Student: The target is a bacterial VOC domain-containing protein, with this sequence: MGYSIEVLTLPVGDVDRAIRFYTEQAGFVLDVDYHPNAGFRVVQLTPPGSSSSIQFGIGLTDAAPGSVRATYLVVNDIETAHRELTGRGVPVSPIRHKAETGDWQGDHAPGIDPERRDYASFADFTDPDGNTWLLQERGYTRGSGSQG

The starting minibinder is: SLSPKEAKDKLVKLVLEGASDYKDAAREIAKGMTKDQMEELHKELHKALDNIKDSGDKNKVFAIMRIVSKAIYQ

Modelled complex:
Amino acid sequence: MGYSIEVLTLPVGDVDRAIRFYTEQAGFVLDVDYHPNAGFRVVQLTPPGSSSSIQFGIGLTDAAPGSVRATYLVVNDIETAHRELTGRGVPVSPIRHKAETGDWQGDHAPGIDPERRDYASFADFTDPDGNTWLLQERGYTRGSGSQG
Amino acid sequence: SLSPKEAKDKLVKLVLEGASDYKDAAREIAKGMTKDQMEELHKELHKALDNIKDSGDKNKVFAIMRIVSKAIYQ
């Protein structure tokens, strides 16, 4: 028996505002917007290159709007991702990196990991309802970060 | 080759029949389409949701729509 995470629910308070943020600013693809009546709406969006999607809407969850913290969004060039997000108006935290390799609980130092090691560089952003995301870099190769 | 409307009819039929390969069928159909055709297929799938009562079948159509969207934006 195998599992797949296909769709993760994010609780939001203003569905149209969330759609604008995730499509126009975060760059996710809008897959589904199904709104058959006032009490039910399903919006599904996919980050480019992801096999998993997010959803939000009306009548999908009892969780408080903005209550999801620290969903990881893995990128191959965190400098480019940071620049693209900030250029579209997303308040992204400064990039930081692990001070020591392999220390989950250790302090971070300012700036990108000098060696661009996998999983070592981070930044954060928050959607309009308060749900938070962590950018994390993996698979950086010099010269590959010219996307977008 | 299938028009967007014919493709929608085929995919919805697979969903309603309980076929296990509906996602693979969606991928294969999208590979044979232009971007404009895939955009029309996506619109036809959205329209079809109004005629599907079972929530499980709606969820399968949502998955097909995500597959088509991914193909459009690649």

Tutor: All structures and binding effects here are computed by a model, not measured.

Student: What does p.Leu49Gly do to the binder?

Tutor: It is strongly disfavored by the calculation. Leu49, on helix 3, rests against the target's Tyr34, and with glycine the model cannot place the binder reliably. Glycine removes a hydrophobic surface and may also loosen the helix.

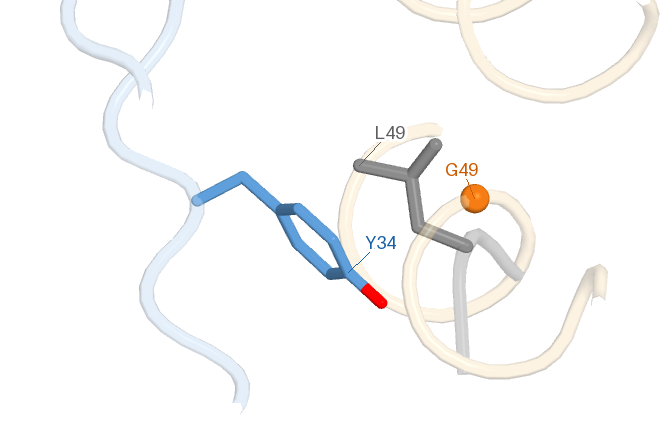
Substitution p.Leu49Gly, overlaid on the earlier pose near target Tyr34, with the old side chain gray, the new one orange and target residues blue. These views use one predicted model apiece and draw its polar contacts as dashes; a bond that most other predictions lack is treated as absent in the text.

Student: What about p.Phe62Val/p.Arg66Glu, on helix 4?

Tutor: The calculation heavily disfavors the pair. Phe62 covers the target's Val32, Tyr34, Val42 and Gln44, while Arg66 forms a salt bridge with its Glu6, lies against Asp31 and hydrogen-bonds to Gln44. The variant has no dependable binding geometry. A smaller side chain at 62 or a negative charge near two acids could each be responsible.

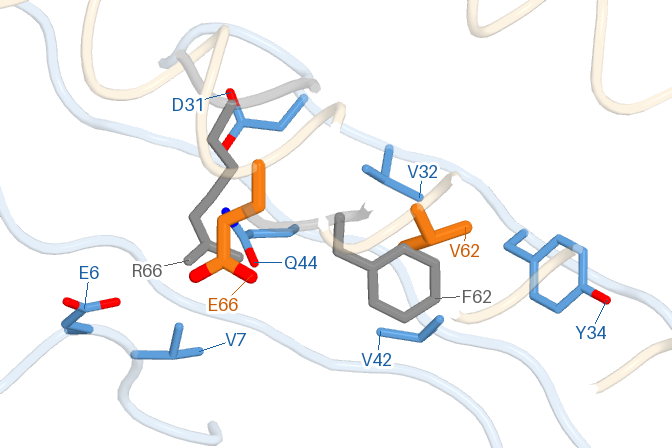
Substitutions p.Phe62Val/p.Arg66Glu with target Glu6, Asp31, Val32, Tyr34, Val42 and Gln44.

Student: And p.His42Phe/p.Met65Leu?

Tutor: This is strongly disfavored. The binder's His42 hydrogen-bonds to the backbone of target Asp31, whereas phenylalanine can only lean on that residue. Leu65 keeps methionine's contact with target Val32. The lost bond is a plausible cause, but the two substitutions are not separated.

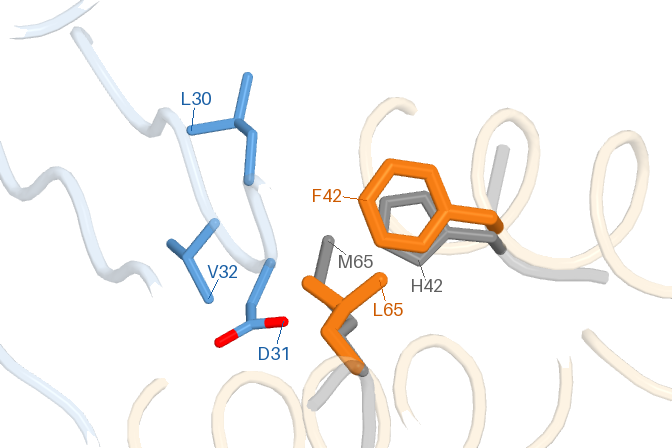
Substitutions p.His42Phe/p.Met65Leu with target Leu30, Asp31 and Val32.

Student: How does p.Tyr73Arg fare?

Tutor: It is favored by the calculation and becomes the current lead. At the end of helix 4, arginine keeps tyrosine's contact with target Val29 and adds a salt bridge to Asp31. A more polar side chain probably suits this spot beside an acid.

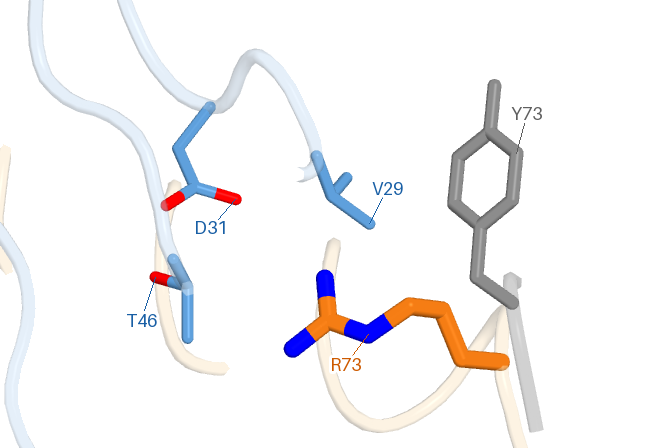
Substitution p.Tyr73Arg with target Val29, Asp31 and Thr46.

Student: Building on that, what of p.Asp50Gly/p.Arg66Met?

Tutor: The step is heavily disfavored, and the binder's placement becomes uncertain. Asp50 on helix 3 hydrogen-bonds to target Tyr34, which a glycine has no side chain to do. Methionine is long like arginine but cannot reproduce its polar links to target Glu6 and Gln44. Either loss may matter.

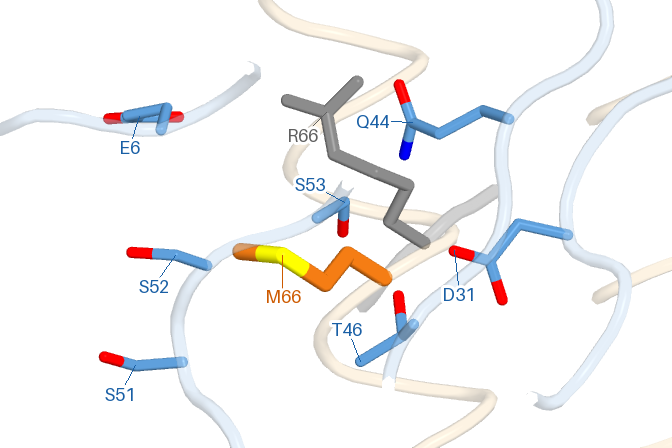
Substitution p.Arg66Met with target Glu6, Asp31, Gln44 and Thr46.

Student: What happens with p.Phe62Ile/p.Ser69Gly?

Tutor: The calculation strongly disfavors it and finds no trustworthy arrangement. Isoleucine replaces the flat ring over the target's Val32, Tyr34 and Val42, and glycine removes the hydroxyl that bonds Ser69 to target Asp31. Both residues also favor helices only modestly or poorly, so the blame is hard to divide.

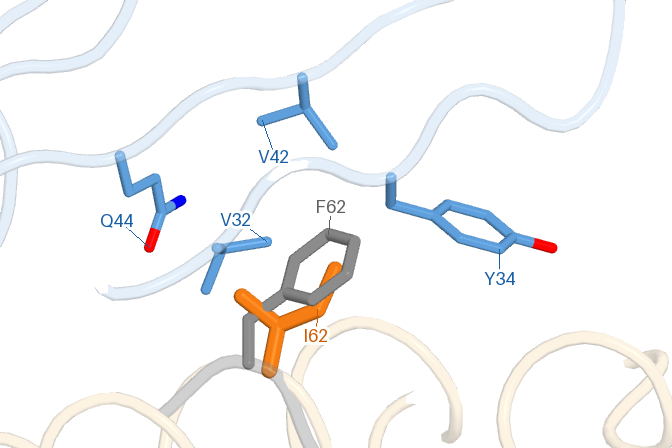
Substitution p.Phe62Ile with target Val32, Tyr34, Val42 and Gln44.

Student: And p.Phe62Tyr?

Tutor: This one is favored, and the current lead now carries Tyr62 and Arg73. The ring meets the same target residues as before, and the binder's Leu49 gains a backbone hydrogen bond with target Tyr34. The added hydroxyl has no clear bonding partner, so the benefit may come from a small shift in seating.

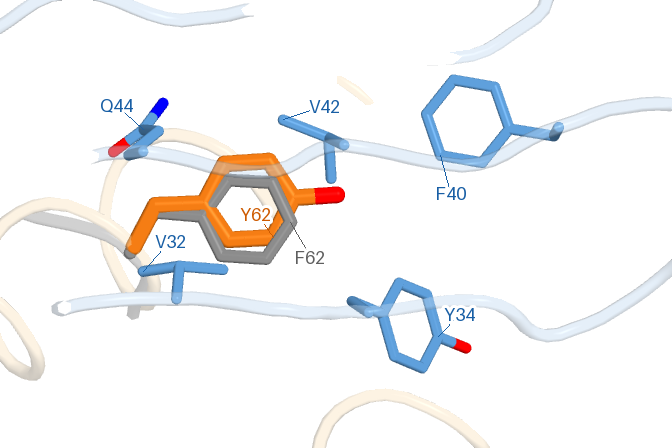
Substitution p.Phe62Tyr with target Val32, Tyr34, Phe40, Val42 and Gln44.

Student: What does p.Leu49Ile give?

Tutor: It is disfavored by the calculation. Isoleucine still touches target Tyr34, but the backbone hydrogen bond disappears. Branching close to the backbone may spoil the fit, suggesting that shape matters here as well as hydrophobicity.

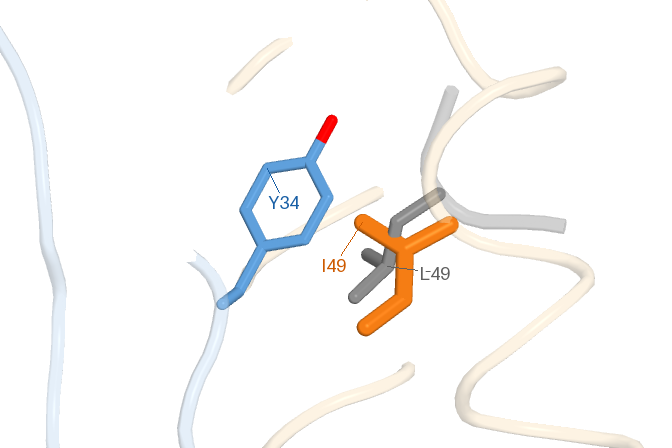
Substitution p.Leu49Ile with target Tyr34.

Student: How about p.His46Leu/p.Arg73Phe?

Tutor: The pair is heavily disfavored, leaving the docking in doubt. The binder's His46 hydrogen-bonds to the backbone of target Asp33, and Arg73 pairs with Asp31. Neither replacement can make such bonds, and both bring nonpolar groups toward acidic residues, though their separate costs are unknown.

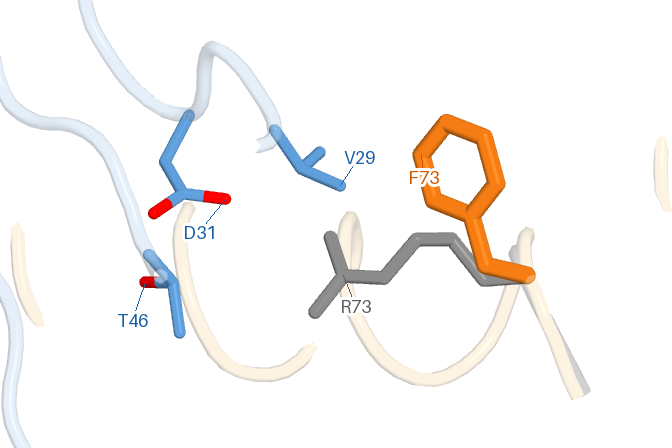
Substitution p.Arg73Phe, overlaid on the earlier pose, with target Val29, Asp31 and Thr46.

Student: And p.His46Asp/p.Tyr62Phe?

Tutor: The calculation disfavors this step. Asp46 only grazes target Asp33, where like charges may repel. Phe62 keeps the ring contacts, but the binder's Leu49 and Asp50 lose their hydrogen bonds to target Tyr34. Since this reverses the earlier gain at 62, aspartate need not be the whole cause.

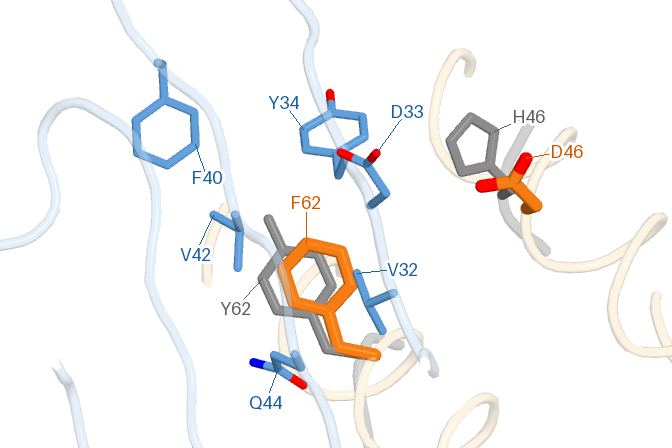
Substitutions p.His46Asp/p.Tyr62Phe with target Val32, Asp33, Tyr34, Val42 and Gln44.

Student: What comes of p.Arg66Gly?

Tutor: It is strongly disfavored. The salt bridge to target Glu6 and the hydrogen bond to Gln44 vanish, leaving faint contact with Asp31 and Gln44. The binder's Arg73 also loses its bridge to target Asp31. This single substitution suggests that Arg66 steadies the surrounding polar network.

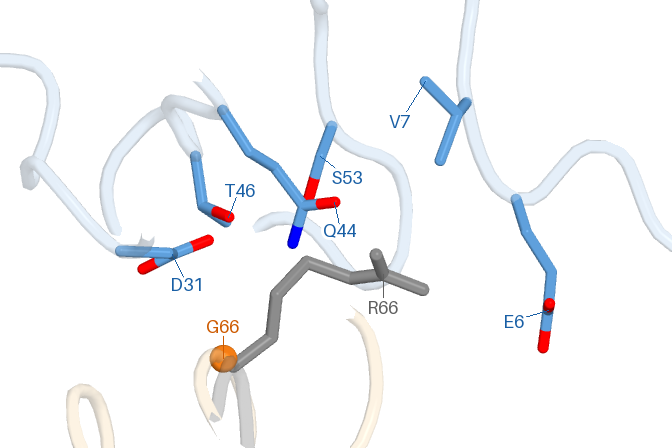
Substitution p.Arg66Gly with target Glu6, Asp31, Gln44 and Thr46.

Student: What about p.Lys23Gln/p.His42Phe?

Tutor: The calculation heavily disfavors it, and no reliable complex emerges. Lys23 on helix 2 forms a salt bridge with target Glu6, which neutral glutamine cannot do, and His42's bond to the target's Asp31 backbone is again removed. Both variants with Phe42 fare poorly, but neither isolates it.

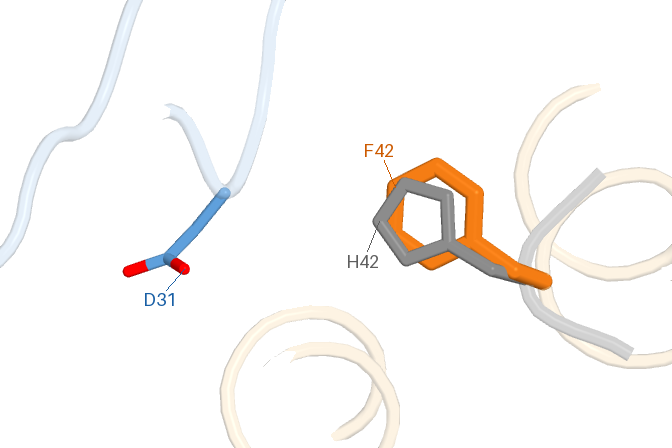
Substitution p.His42Phe with target Asp31.

Student: And p.Ser69Lys?

Tutor: It is disfavored. Lysine stays against target Asp31 but loses serine's hydrogen bond and forms no salt bridge in return. With the binder's Arg66 and Arg73 already beside that acid, a short hydroxyl probably fits better than another long, positive side chain.

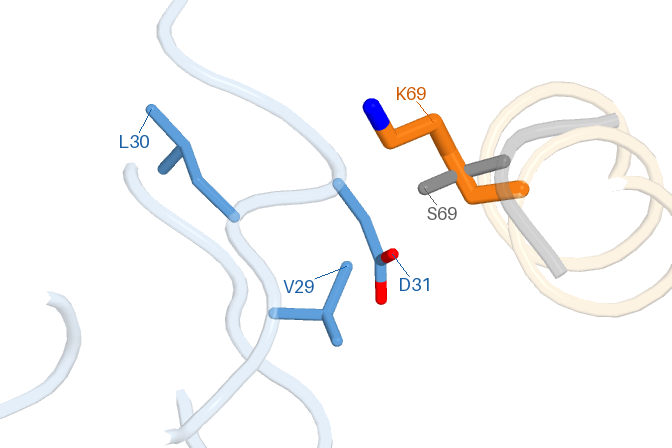
Substitution p.Ser69Lys with target Val29, Leu30 and Asp31.

Student: How does p.Asp50Glu/p.Tyr62Gly do?

Tutor: The step is strongly disfavored, with no convincing placement of the binder. Glutamate lengthens the side chain that bonds to target Tyr34, and glycine removes the ring covering Val32, Tyr34 and Val42. I suspect the missing ring, but glutamate's share is unresolved.

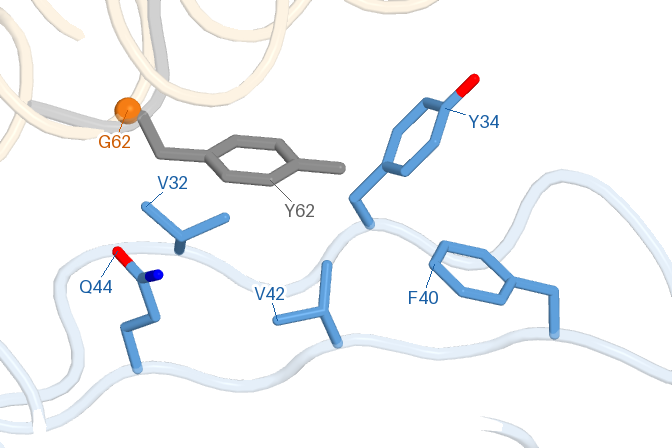
Substitution p.Tyr62Gly with target Val32, Tyr34, Phe40, Val42 and Gln44.

Student: What of p.His46Asn/p.Ile64Leu?

Tutor: The calculation favors the pair, and both join the current lead. Asn46 gives up histidine's bond to the target's Asp33 backbone and just brushes Asp33 and Tyr34. Neither residue at 64 keeps steady contact with the target. The binder's Asp50 gains a backbone hydrogen bond with target Tyr34, while Lys58 loses its contacts with that tyrosine and Arg66 no longer nestles against target Gln44, though it still bonds to it. These mixed changes do not clearly explain the gain, and neither substitution can be credited alone.

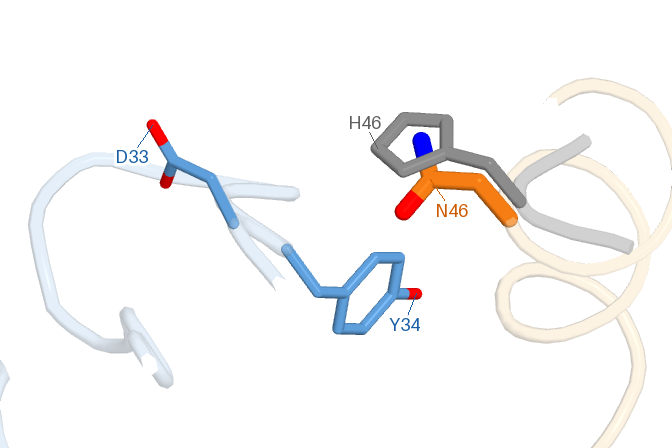
Substitution p.His46Asn with target Asp33 and Tyr34.

Student: And p.Arg73His?

Tutor: The calculation is about neutral, so Arg73 stays. Histidine keeps the contact with target Val29 without the salt bridge to Asp31. The bridge therefore seems dispensable in this design, and a polar side chain that still reaches Val29 may be enough.

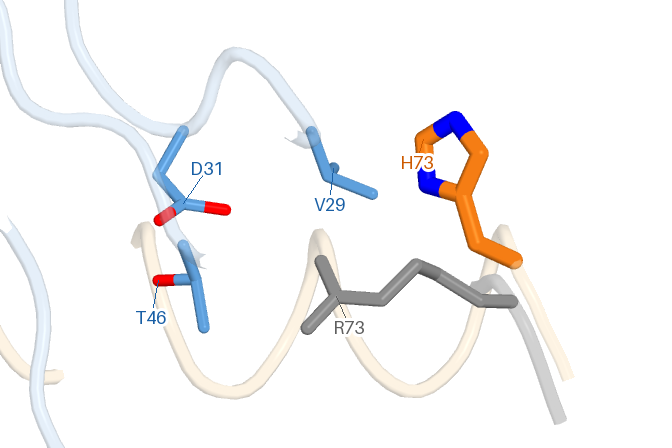
Substitution p.Arg73His with target Val29, Asp31 and Thr46.

Student: What does p.Asp50Trp do?

Tutor: It is heavily disfavored. Tryptophan lies against target Tyr34 and Pro36, and the binder's Lys58 regains its contacts with Tyr34, but both of Asp50's hydrogen bonds to that residue are gone. Extra bulk apparently cannot replace well-placed polar bonds.

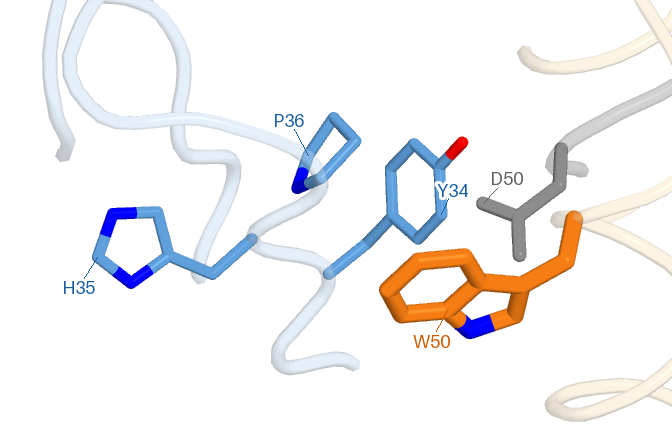
Substitution p.Asp50Trp with target Tyr34, His35 and Pro36.

Student: And p.Tyr62Leu?

Tutor: This is strongly disfavored by the calculation. Leucine still reaches target Val32 and Val42 but loses Tyr34, and the binder's Arg66 settling back against target Gln44 does not compensate. An aromatic ring seems needed to span this patch, consistent with the paired steps containing valine, isoleucine or glycine at 62.

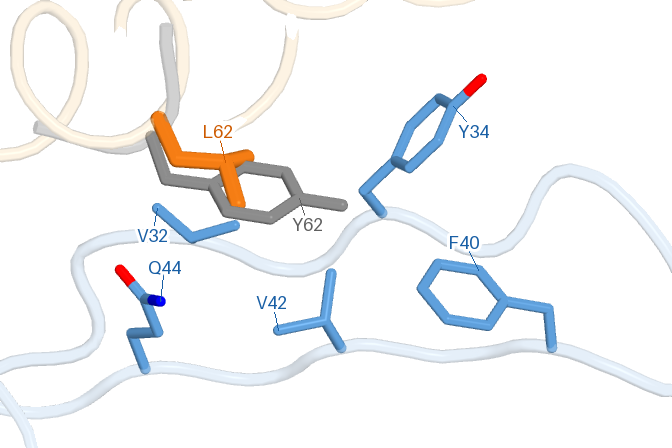
Substitution p.Tyr62Leu with target Val32, Tyr34, Phe40, Val42 and Gln44.

Student: Which design comes out best overall?

Tutor: The one carrying p.His46Asn/p.Phe62Tyr/p.Ile64Leu/p.Tyr73Arg. It is strongly favored over the start, and its predicted interface is confident. Its sequence is: SLSPKEAKDKLVKLVLEGASDYKDAAREIAKGMTKDQMEELHKELNKALDNIKDSGDKNKVYALMRIVSKAIRQ

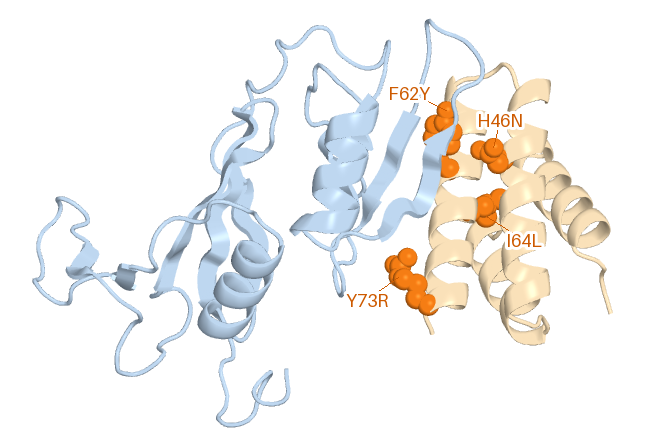
The final complex, with the target pale blue, the binder pale orange and side chains that differ from the start as orange spheres.

Student: So what does this target want from a binder?

Tutor: The predictions favor an aromatic ring at binder position 62, preferably tyrosine, over the target's Val32, Tyr34 and Val42, with Met65 also touching Val32. Around target Tyr34, they favor leucine at 49 for fit and aspartate at 50 for hydrogen bonding.

On the acidic side, they favor Arg66 reaching target Glu6 and Gln44, a small serine at 69 bonded to Asp31, and arginine or histidine at 73 against Val29. The binder's Lys23, paired with target Glu6, and His42, bonded to the Asp31 backbone, look worth keeping, though they change only in pairs. Asn46 and Leu64 are supported only together.

The predictions argue against glycine at these contact positions, a non-aromatic residue at 62, isoleucine at 49, tryptophan at 50 and lysine at 69. Less certainly, they also discourage acidic or purely nonpolar replacements facing the target's Glu6, Asp31 and Asp33.